# Reading an antibody interface on a sulfur carrier protein

The target is the molybdopterin synthase sulfur carrier subunit from Bacteroidota, a small protein of the family whose Gly-Gly tail carries sulfur for making the molybdenum cofactor. The binder is an antibody Fv, one heavy-chain and one light-chain variable domain. Everything said here about structure or binding comes from computational prediction, not from experiment.

Target sequence: MKVCVKYFGMIAESAGKIEEVLELEQGLSIKELKDQQLKKYQIRDAESVQIAVNQNLDNEVELKDGDEVAFLPPFAGG

Starting design, heavy chain then light chain: VH: QVQLQQPGSELVRPGASVKLSCKASGYDFTDDWLHWVKQRPGQGLEWIGNIFPALALKNYNEKFKRKATLTVDTSSNTAYMELSSLTSEDSAVYFCTVESMKYWGQGTSVTVSS VL: DVVMTQTPLSLPVSLGDQASISCRSSQSLDDSDGNTSLHWYLQKPGQSPKLLIYKVSNRASGVPDRFSGSGSGTDFTLKISRVEAEDLGVYFCSQTHKNTTTFGGGTKLEIK

A model of the two together, with the target as the first chain:
């Protein structure tokens, strides 16, 4: 499946890009995607990063082909 | 230098609405959460909600979902909060805050007076 | 919603004393990822809140080392090793969980 990943704030600076299209295995979870991309780009404070899927922050569903996944800065804390 | 400019005060009548502004500078306005916080005189802080301007993505404290409406104007780097159906319980100082709630505006004092 | 309870409500001190402020949450703030989004603010009279401590124990930039934070689970503490005049004001804890932020009721640090 293909997803568009977008990076905001200091996450974009660490990744060296603002977006990319990823080819993912079916059934990859939102948490697994978050963990792999934060590890790939060595982003500190990884647990504080917020994820929105199709502009929705409460993401209990599986990723689907064509989803937009946004990596957002934390609400609070430094 | 991050700065948030808010008007000092607003005097409004019960039942009316008011639109509070928060003009931001010194950081990428579209690329961070902007939060609104209420403080009644002599009382604590209540988080109202936030907005992520690049996506117009909003979160509201359930208590304020029917009271507050958050918007932004990215061309002027200004966030807005509209408070509707004002009562004396809405008389408070309202702050905006950004960069993980590190930088705060000086607040707007709203007085609802008959 | 997570309720944050601070004690004491008022803390009279002499300059140079140690001060200790407690913050308790209605549920554990330790999430499955090990995050603890518990923060401390100081609001001086007539001013906006200022971030002191983030994520339990990390001092914000420019905050003196006489401020320290600790705790886990539901119990958190802010300590000031030697109170100075500029430390007087109201201290708030806050937490963020599941897209919601809540604040404690505040602790007023004042001179005896």
């Amino acid at each position: 499946m293909k997803v568009c990943v977008k990076y905001f704030g200091m996450i974009a600076e660490s990744a060296g890009k603002i977006e990319e299209v990823l080819e993912l295995e079916q059934g990859l979870s939102i948490k697994e995607l978050k963990d792999q991309q934060l590890k790939k780009y060595q982003i500190r404070d990884a647990e504080s990063v917020q994820i929105a899927v199709n502009q929705n922050l409460d993401n209990e569903v599986e990723l689907k082909d064509g989803d937009e996944v946004a990596f957002l800065p934390p609400f609070a804390g430094g | 230098q991050v700065q948030l400019q808010q008007p000092g005060s607003e005097l409004v009548r019960p039942g009316a609405s008011v639109k509070l502004s928060c003009k931001a500078s010194g950081y990428d306005f579209t690329d961070d959460w902007l939060h609104w916080v209420k403080q009644r005189p002599g009382q604590g802080l209540e988080w109202i909600g936030n907005i992520f301007p690049a996506l117009a993505l909003k979160n509201y404290n359930e208590k304020f979902k029917r009271k507050a409406t958050l918007t932004v104007d990215t061309s002027s780097n200004t966030a807005y909060m509209e408070l509707s159906s004002l009562t004396s319980e809405d008389s408070a100082v309202y702050f905006c805050t950004v960069e993980s709630m590190k930088y705060w505006g000086q607040g707007t004092s709203v007085t609802v007076s008959s | 919603d997570v309720v944050m309870t601070q004690t004491p409500l008022s803390l009279p001190v002499s300059l140079g004393d140690q001060a200790s402020i407690s913050c308790r949450s209605s549920q554990s703030l330790d999430d499955s990822d090990g995050n603890t989004s518990l923060h401390w603010y100081l609001q001086k009279p007539g001013q906006s809140p200022k971030l002191l401590i983030y994520k339990v124990s990390n001092r914000a930039s420019g905050v003196p080392d006489r401020f320290s934070g600790s705790g886990s689970g539901t119990d958190f503490t802010l300590k000031i090793s030697r109170v100075e005049a500029e430390d007087l004001g109201v201290y708030f804890c806050s937490q963020t969980h599941k897209n919601t932020t809540t604040f404690g009721g505040g602790t007023k640090l004042e001179i005896k």

Residues are numbered sequentially along each chain, so antibody numbers may differ from standard schemes.

In the starting design, the heavy chain covers a greasy patch of the target. Its Trp33 lies against Leu72, Pro73 and Phe75, Phe52 rests on Phe8, Leu72 and Pro73, and Asp31 hydrogen-bonds to the backbone of Gly9. Heavy-chain Ser100 reaches the target's tail at Ala76 and Gly77. The light chain sits beside a more polar edge, where its Lys55 forms a salt bridge with target Asp45, while its Tyr54 contacts Gly77 and Gly78.

## Heavy-chain D31E/F52E/L55V with light-chain N99R

This design changes three heavy-chain residues near target Phe8 and one light-chain residue in CDR-L3. Asp31 touches Phe8 and the Gly9 backbone, Phe52 covers Phe8, Leu72 and Pro73, and Leu55 also meets Phe8. Light-chain Asn99 rests on Phe75.

One would expect the D31E/F52E/L55V/N99R variant, compared with the running best, to bind the target far more weakly. It is set aside. The predicted placement is too uncertain for its new contacts to be read. F52E does put a negative charge where an aromatic ring met greasy residues, which may contribute, but the four mutations cannot be separated here.

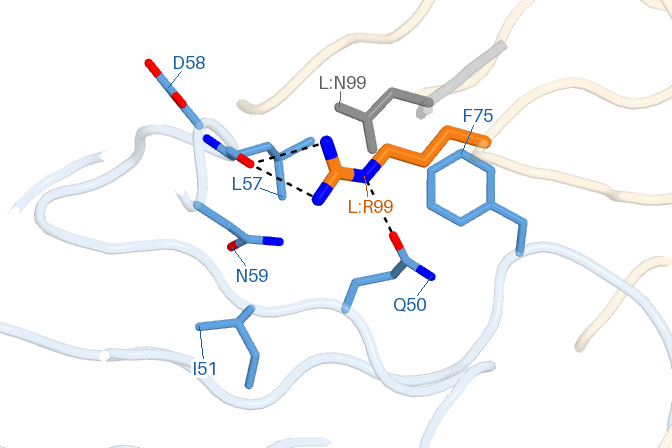
Light-chain N99R, with the old side chain in gray, the new one in orange and target residues, including Leu57, Asp58 and Phe75, in blue. Here and below, any dashes link polar atoms that lie close in one sampled model; the text goes by what most predictions agree on, which may be fewer bonds.

## Light-chain N99R

Here the CDR-L3 mutation is made alone on the starting design. Asn99 is a short polar residue whose only listed contact is with target Phe75.

The N99R variant should bind the target more tightly than the running best, and it becomes the new running best. Arg99 keeps the contact with Phe75, adds Leu57 and its backbone, and forms a salt bridge with Asp58. The likely reason is simple: a longer, positively charged side chain can reach an acidic residue that asparagine does not.

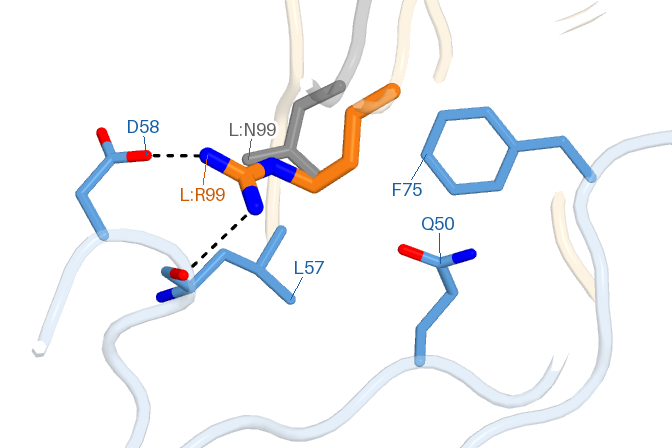
Light-chain N99R beside target residues Gln50, Leu57, Asp58 and Phe75.

## Light-chain N35I

Asn35 sits in CDR-L1, where it contacts target Asp45 and hydrogen-bonds to it. The mutation replaces this polar side chain with a branched, greasy one.

Where N35I is made, this binder's affinity is predicted to climb, and the mutation is carried forward. Ile35 loses the hydrogen bond but lies against both Arg44 and Asp45. Nearby, light-chain Asp33 now hydrogen-bonds to the backbone of Ala46 rather than Glu47. Isoleucine may gain by packing against the carbon-rich part of Arg44, though the contacts alone do not settle why this outweighs the lost bond.

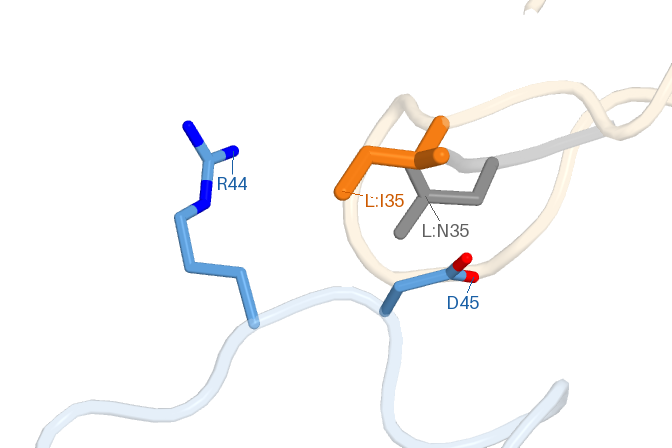
Light-chain N35I beside target residues Arg44 and Asp45.

## Heavy-chain N50G with light-chain D31S/Y54H/T101A

Heavy-chain Asn50 touches target Phe75. In the light chain, Asp31 contacts Glu47 and places its negative charge near both Asp45 and Glu47, Tyr54 covers Gly77 and Gly78, and Thr101 only grazes Phe75.

One would expect the N50G/D31S/Y54H/T101A variant, compared with the running best, to bind the target more weakly. The running best stands. Gly50, His54 and Ala101 have no steady target contact, and Ser31 retains only a slight touch on Glu47. Heavy-chain Trp33 also loses Leu72. Less side-chain coverage is a reasonable explanation, but the result belongs to the group rather than to any one mutation.

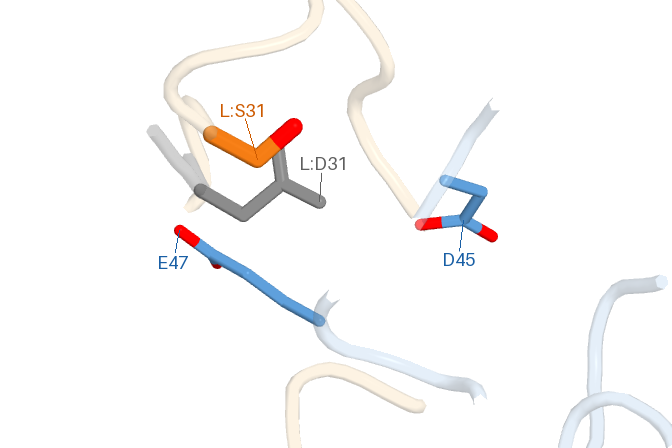
Light-chain D31S beside target residues Asp45 and Glu47.

## Light-chain D31N

This design tests a different replacement for Asp31, alone. The old residue contacts Glu47 while its charge sits close to two target acids, Asp45 and Glu47. Asparagine is similar in size but neutral.

The D31N variant should bind the target about as well as the running best, which therefore stays as it is. Asn31 keeps the contact with Glu47 and removes the like charges. That relief seems to be worth little by itself, perhaps because the contact is otherwise unchanged.

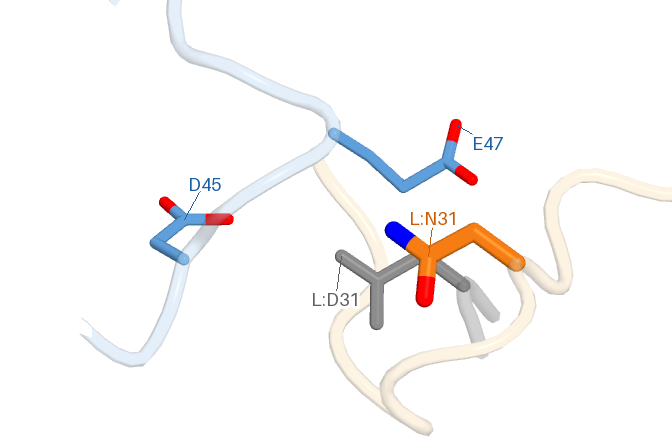
Light-chain D31N beside target residues Asp45 and Glu47.

## Heavy-chain D31S/W33Y with light-chain D33R/T101F

Two mutations fall in CDR-H1. Asp31 contacts Phe8 and the Gly9 backbone, while Trp33 spreads over Gln50, Leu72, Pro73 and Phe75 and hydrogen-bonds to the Pro73 backbone. In the light chain, Asp33 hydrogen-bonds to the backbone of Asp45 and Ala46, its own backbone bonds to Arg44, and Thr101 grazes Phe75.

Where D31S/W33Y/D33R/T101F is made, this binder's affinity is predicted to slip a long way, so none of the four is kept. Tyr33 holds only Pro73 and Phe75, and Ser31 barely meets Phe8 and Pro73. Arg33 bonds to the Arg44 backbone, and Phe101 gains Phe75 and Ala76. The smaller ring at heavy-chain position 33 may cost coverage that Phe101 does not restore, but the mutations remain entangled.

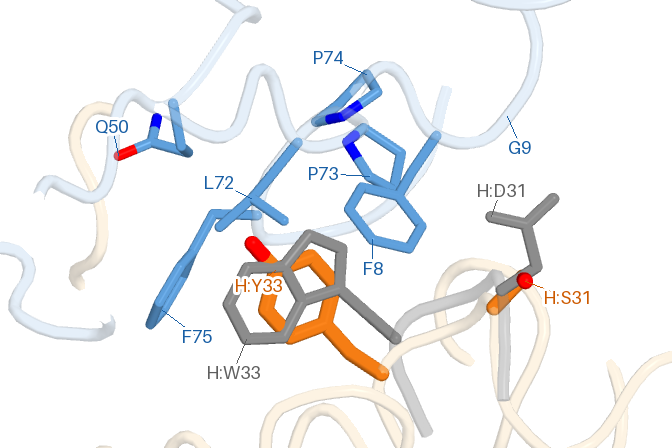
Heavy-chain W33Y and D31S beside target residues Phe8, Gly9, Leu72, Pro73 and Phe75.

## Heavy-chain D31S/N59L/M101W with light-chain Y54S

Asp31 again starts with Phe8 and the Gly9 backbone. Heavy-chain Asn59 lies on Phe75, Met101 contacts Ala76, and light-chain Tyr54 covers the glycines of the tail.

One would expect the D31S/N59L/M101W/Y54S variant, compared with the running best, to bind the target more weakly, and it is not carried forward. Leu59 adds Leu57 to its contact with Phe75, but Ser31 and Trp101 touch the target only lightly, and Ser54 has no steady contact. Serine is too short to replace tyrosine's broad ring, which may be part of the loss. No single mutation can be blamed.

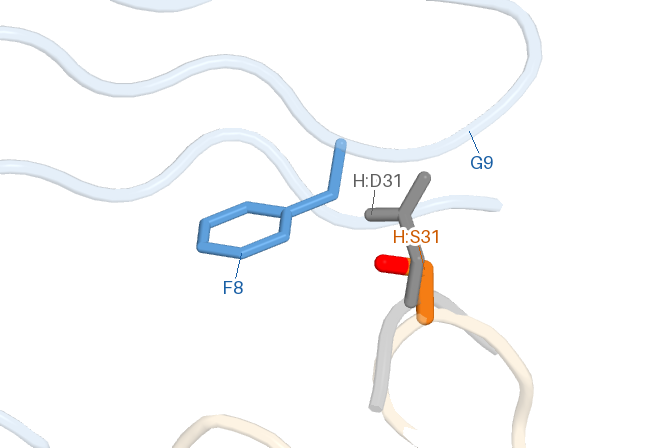
Heavy-chain D31S beside target residues Phe8 and Gly9.

## Heavy-chain W33Q/L55I/N59A/S100F

All four mutations are in the heavy chain. Trp33 covers the greasy patch, Leu55 contacts Phe8 and Gln55, and Asn59 lies on Phe75. Ser100 touches Ala76 and Gly77 and bonds to the Gly77 backbone through both its side chain and its own backbone.

The W33Q/L55I/N59A/S100F variant should bind the target far less tightly than the running best, which is retained. Its predicted pose is not dependable enough to describe new contacts. Replacing a large aromatic with polar glutamine on a greasy surface is a plausible source of trouble, although three other changes accompany it.

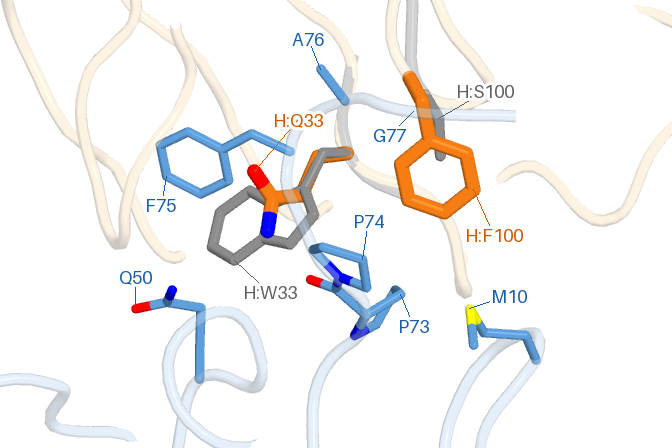
Heavy-chain S100F and W33Q, laid onto the earlier design's pose, beside target residues including Pro73, Phe75, Ala76 and Gly77.

## Heavy-chain K58I/S100K with light-chain D31N/S37N

Heavy-chain Lys58 barely reaches target Leu57, while Ser100 holds Ala76 and Gly77 as before. Light-chain Asp31 sits near the acids Asp45 and Glu47, and Ser37 only brushes Asp45.

Where K58I/S100K/D31N/S37N is made, this binder's affinity is predicted to climb, and all four mutations enter the running best. Lys100 extends its contact to Gly78 and keeps the backbone-to-backbone hydrogen bond with Gly77. Asn37 hydrogen-bonds to Asp45 and Ser48, Asn31 still touches Glu47, and Ile58 changes little. The longer lysine and the new polar contacts of Asn37 may both help, but the gain is shared by the set.

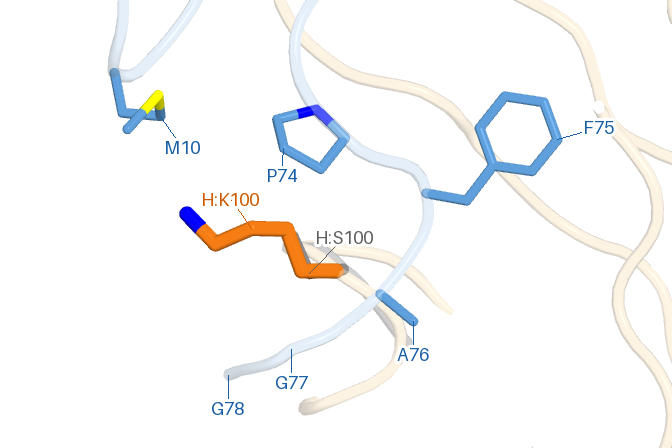
Heavy-chain S100K beside target residues Phe75, Ala76, Gly77 and Gly78.

## Heavy-chain W33P

This mutation isolates the central CDR-H1 position. Trp33 contacts Leu72, Pro73 and Phe75 and hydrogen-bonds to the Pro73 backbone.

One would expect the W33P variant, compared with the running best, to bind the target far more weakly, and tryptophan stays. Pro33 only grazes Pro73, Pro74 and Phe75, and neighboring Asp31 and Phe52 both lose Phe8. Proline is much smaller and has no aromatic ring, so it probably cannot fill tryptophan's place.

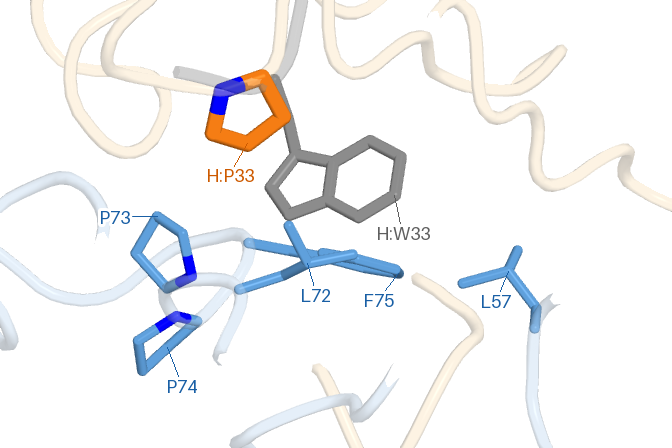
Heavy-chain W33P beside target residues Leu72, Pro73, Pro74 and Phe75.

## Heavy-chain E99N

Glu99 is in CDR-H3, next to Lys100, but has no steady contact with the target. The mutation removes its negative charge.

The E99N variant should bind the target about as well as the running best, and it is not adopted. Asn99 also makes no steady contact, although Lys100 gains a hydrogen bond to the Gly78 backbone. The small effect fits a side chain that does not take part directly.

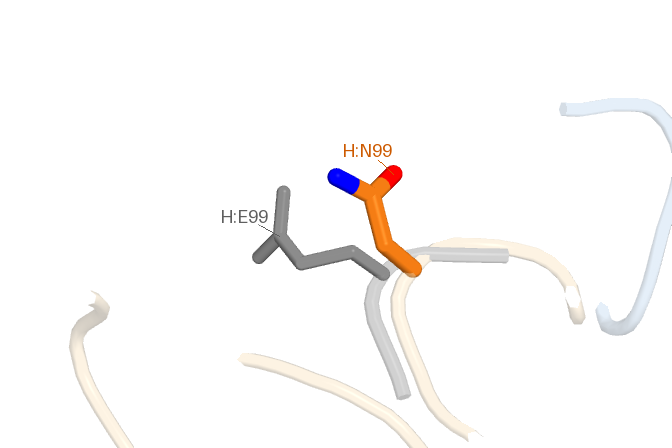
Heavy-chain E99N, with no target residue close enough to be drawn.

## Heavy-chain A56S

Ala56 lies in CDR-H2 and has no steady target contact. Serine is only slightly larger and adds a polar group.

Where A56S is made, this binder's affinity is predicted to be more or less preserved, and the running best is unchanged. Ser56 finds no steady partner on the target either, so the new polar group probably has little to act on.

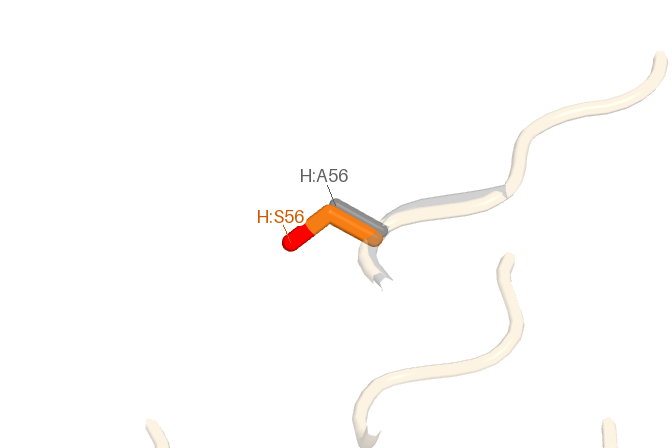
Heavy-chain A56S, with no target residue close enough to be drawn.

## Light-chain N37R

Asn37 hydrogen-bonds to target Asp45 and Ser48. Arginine at this position is longer and brings a positive charge toward an acidic edge.

One would expect the N37R variant, compared with the running best, to bind the target more weakly, so asparagine is retained. On paper, Arg37 looks well connected: it forms a salt bridge with Asp45, contacts Glu47 and Ser48, and keeps a hydrogen bond to Ser48. Yet heavy-chain Lys100 loses Gly78, and light-chain Asp33 loses its bond to the Asp45 backbone. The larger side chain may disturb its neighbors, but the contacts do not fully explain the result.

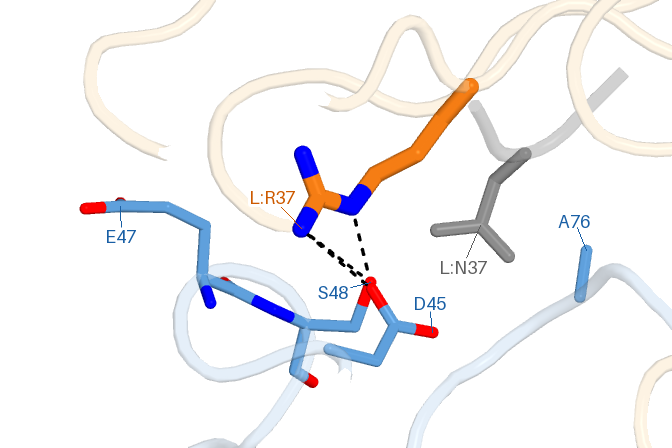
Light-chain N37R beside target residues Asp45, Glu47, Ser48 and Ala76.

## Heavy-chain K100I with light-chain I35W/N37T/Y54F

Heavy-chain Lys100 contacts Ala76, Gly77 and Gly78 and shares a backbone-to-backbone hydrogen bond with Gly77. In the light chain, Ile35 lies on Arg44 and Asp45, Asn37 bonds to Asp45 and Ser48, and Tyr54 covers Gly77 and Gly78.

The K100I/I35W/N37T/Y54F variant should bind the target far less tightly than the running best, which is kept. Ile100 still meets all three tail residues but loses the backbone bond. Trp35 shifts to Gln50 and Phe75, Thr37 turns to Ala76 and Gly77, and Phe54 has no steady contact. The larger Trp35 may force some of this rearrangement, but the design cannot show which mutation matters most.

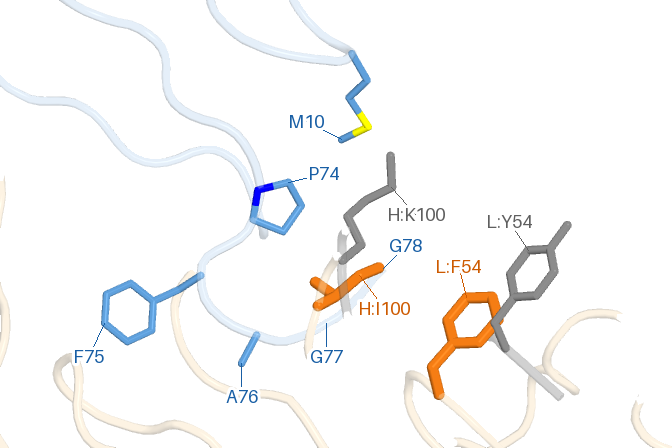
Heavy-chain K100I and light-chain Y54F beside target residues Phe75, Ala76, Gly77 and Gly78.

## Heavy-chain K100L

This design changes Lys100 alone, replacing a long, charged side chain with a greasy one. The old residue contacts Ala76, Gly77 and Gly78 and has the backbone bond to Gly77.

Where K100L is made, this binder's affinity is predicted to slip, and lysine remains. Leu100 touches more of the target, adding Pro74 and Phe75, but the backbone-to-backbone bond with Gly77 is gone. Losing that bond may outweigh the added greasy contact.

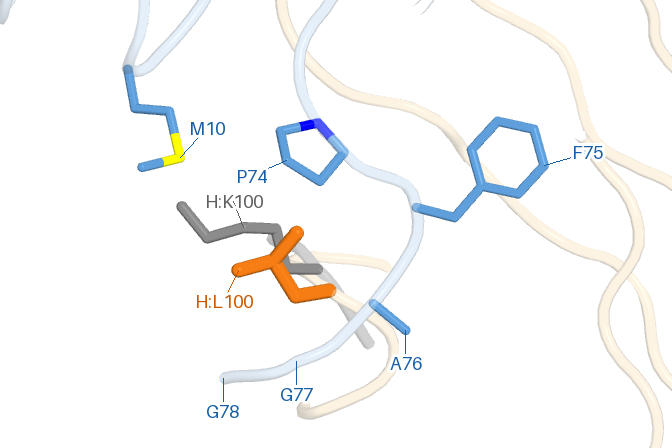
Heavy-chain K100L beside target residues Pro74, Phe75, Ala76, Gly77 and Gly78.

## The final design

The overall best is the design carrying heavy-chain K58I/S100K and light-chain D31N/N35I/S37N/N99R. It is predicted to bind far more tightly than the starting design, and its modelled interface is confident.

Final design, heavy chain then light chain: VH: QVQLQQPGSELVRPGASVKLSCKASGYDFTDDWLHWVKQRPGQGLEWIGNIFPALALINYNEKFKRKATLTVDTSSNTAYMELSSLTSEDSAVYFCTVEKMKYWGQGTSVTVSS VL: DVVMTQTPLSLPVSLGDQASISCRSSQSLDNSDGITNLHWYLQKPGQSPKLLIYKVSNRASGVPDRFSGSGSGTDFTLKISRVEAEDLGVYFCSQTHKRTTTFGGGTKLEIK

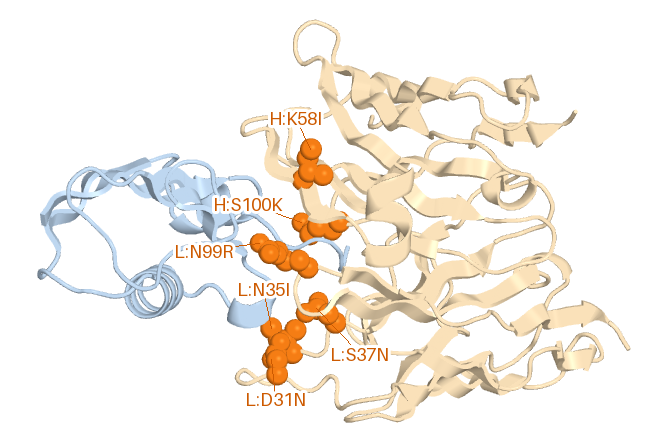
The whole final complex, with the target in pale blue, the binder in pale orange and the side chains that differ from the start as orange spheres.

## What this target wants from a binder

The predictions favor a broad aromatic anchor on the patch formed by target Leu72, Pro73 and Phe75. Heavy-chain Trp33 fills that role, and proline alone in its place is costly. Tyrosine and glutamine also appear only in losing designs, though with other mutations. Keeping Phe52 beside Phe8 and Asp31 near the Gly9 backbone looks sensible, but their replacements were never tested alone.

At the target's tail, heavy-chain position 100 favors lysine over leucine, and the backbone bond to Gly77 seems worth protecting. Light-chain Tyr54 covers the same glycines. Histidine, serine and phenylalanine there all lose contact, but always in mixed designs.

Along the polar edge, the needs differ by position. Light-chain position 99 favors a long, positive arginine that reaches Asp58. Position 35 favors isoleucine over asparagine. Position 37 favors asparagine over arginine, despite the acid nearby, so an extra salt bridge is no guarantee of a gain. Position 31 accepts aspartate or asparagine about equally.

Heavy-chain positions 56 and 99, which do not touch the target, tolerate the small changes tried and offer little gain. The things to avoid are shrinking the aromatic anchor, trading the tail's backbone bond for greasy bulk, and judging a mutation by its number of contacts alone.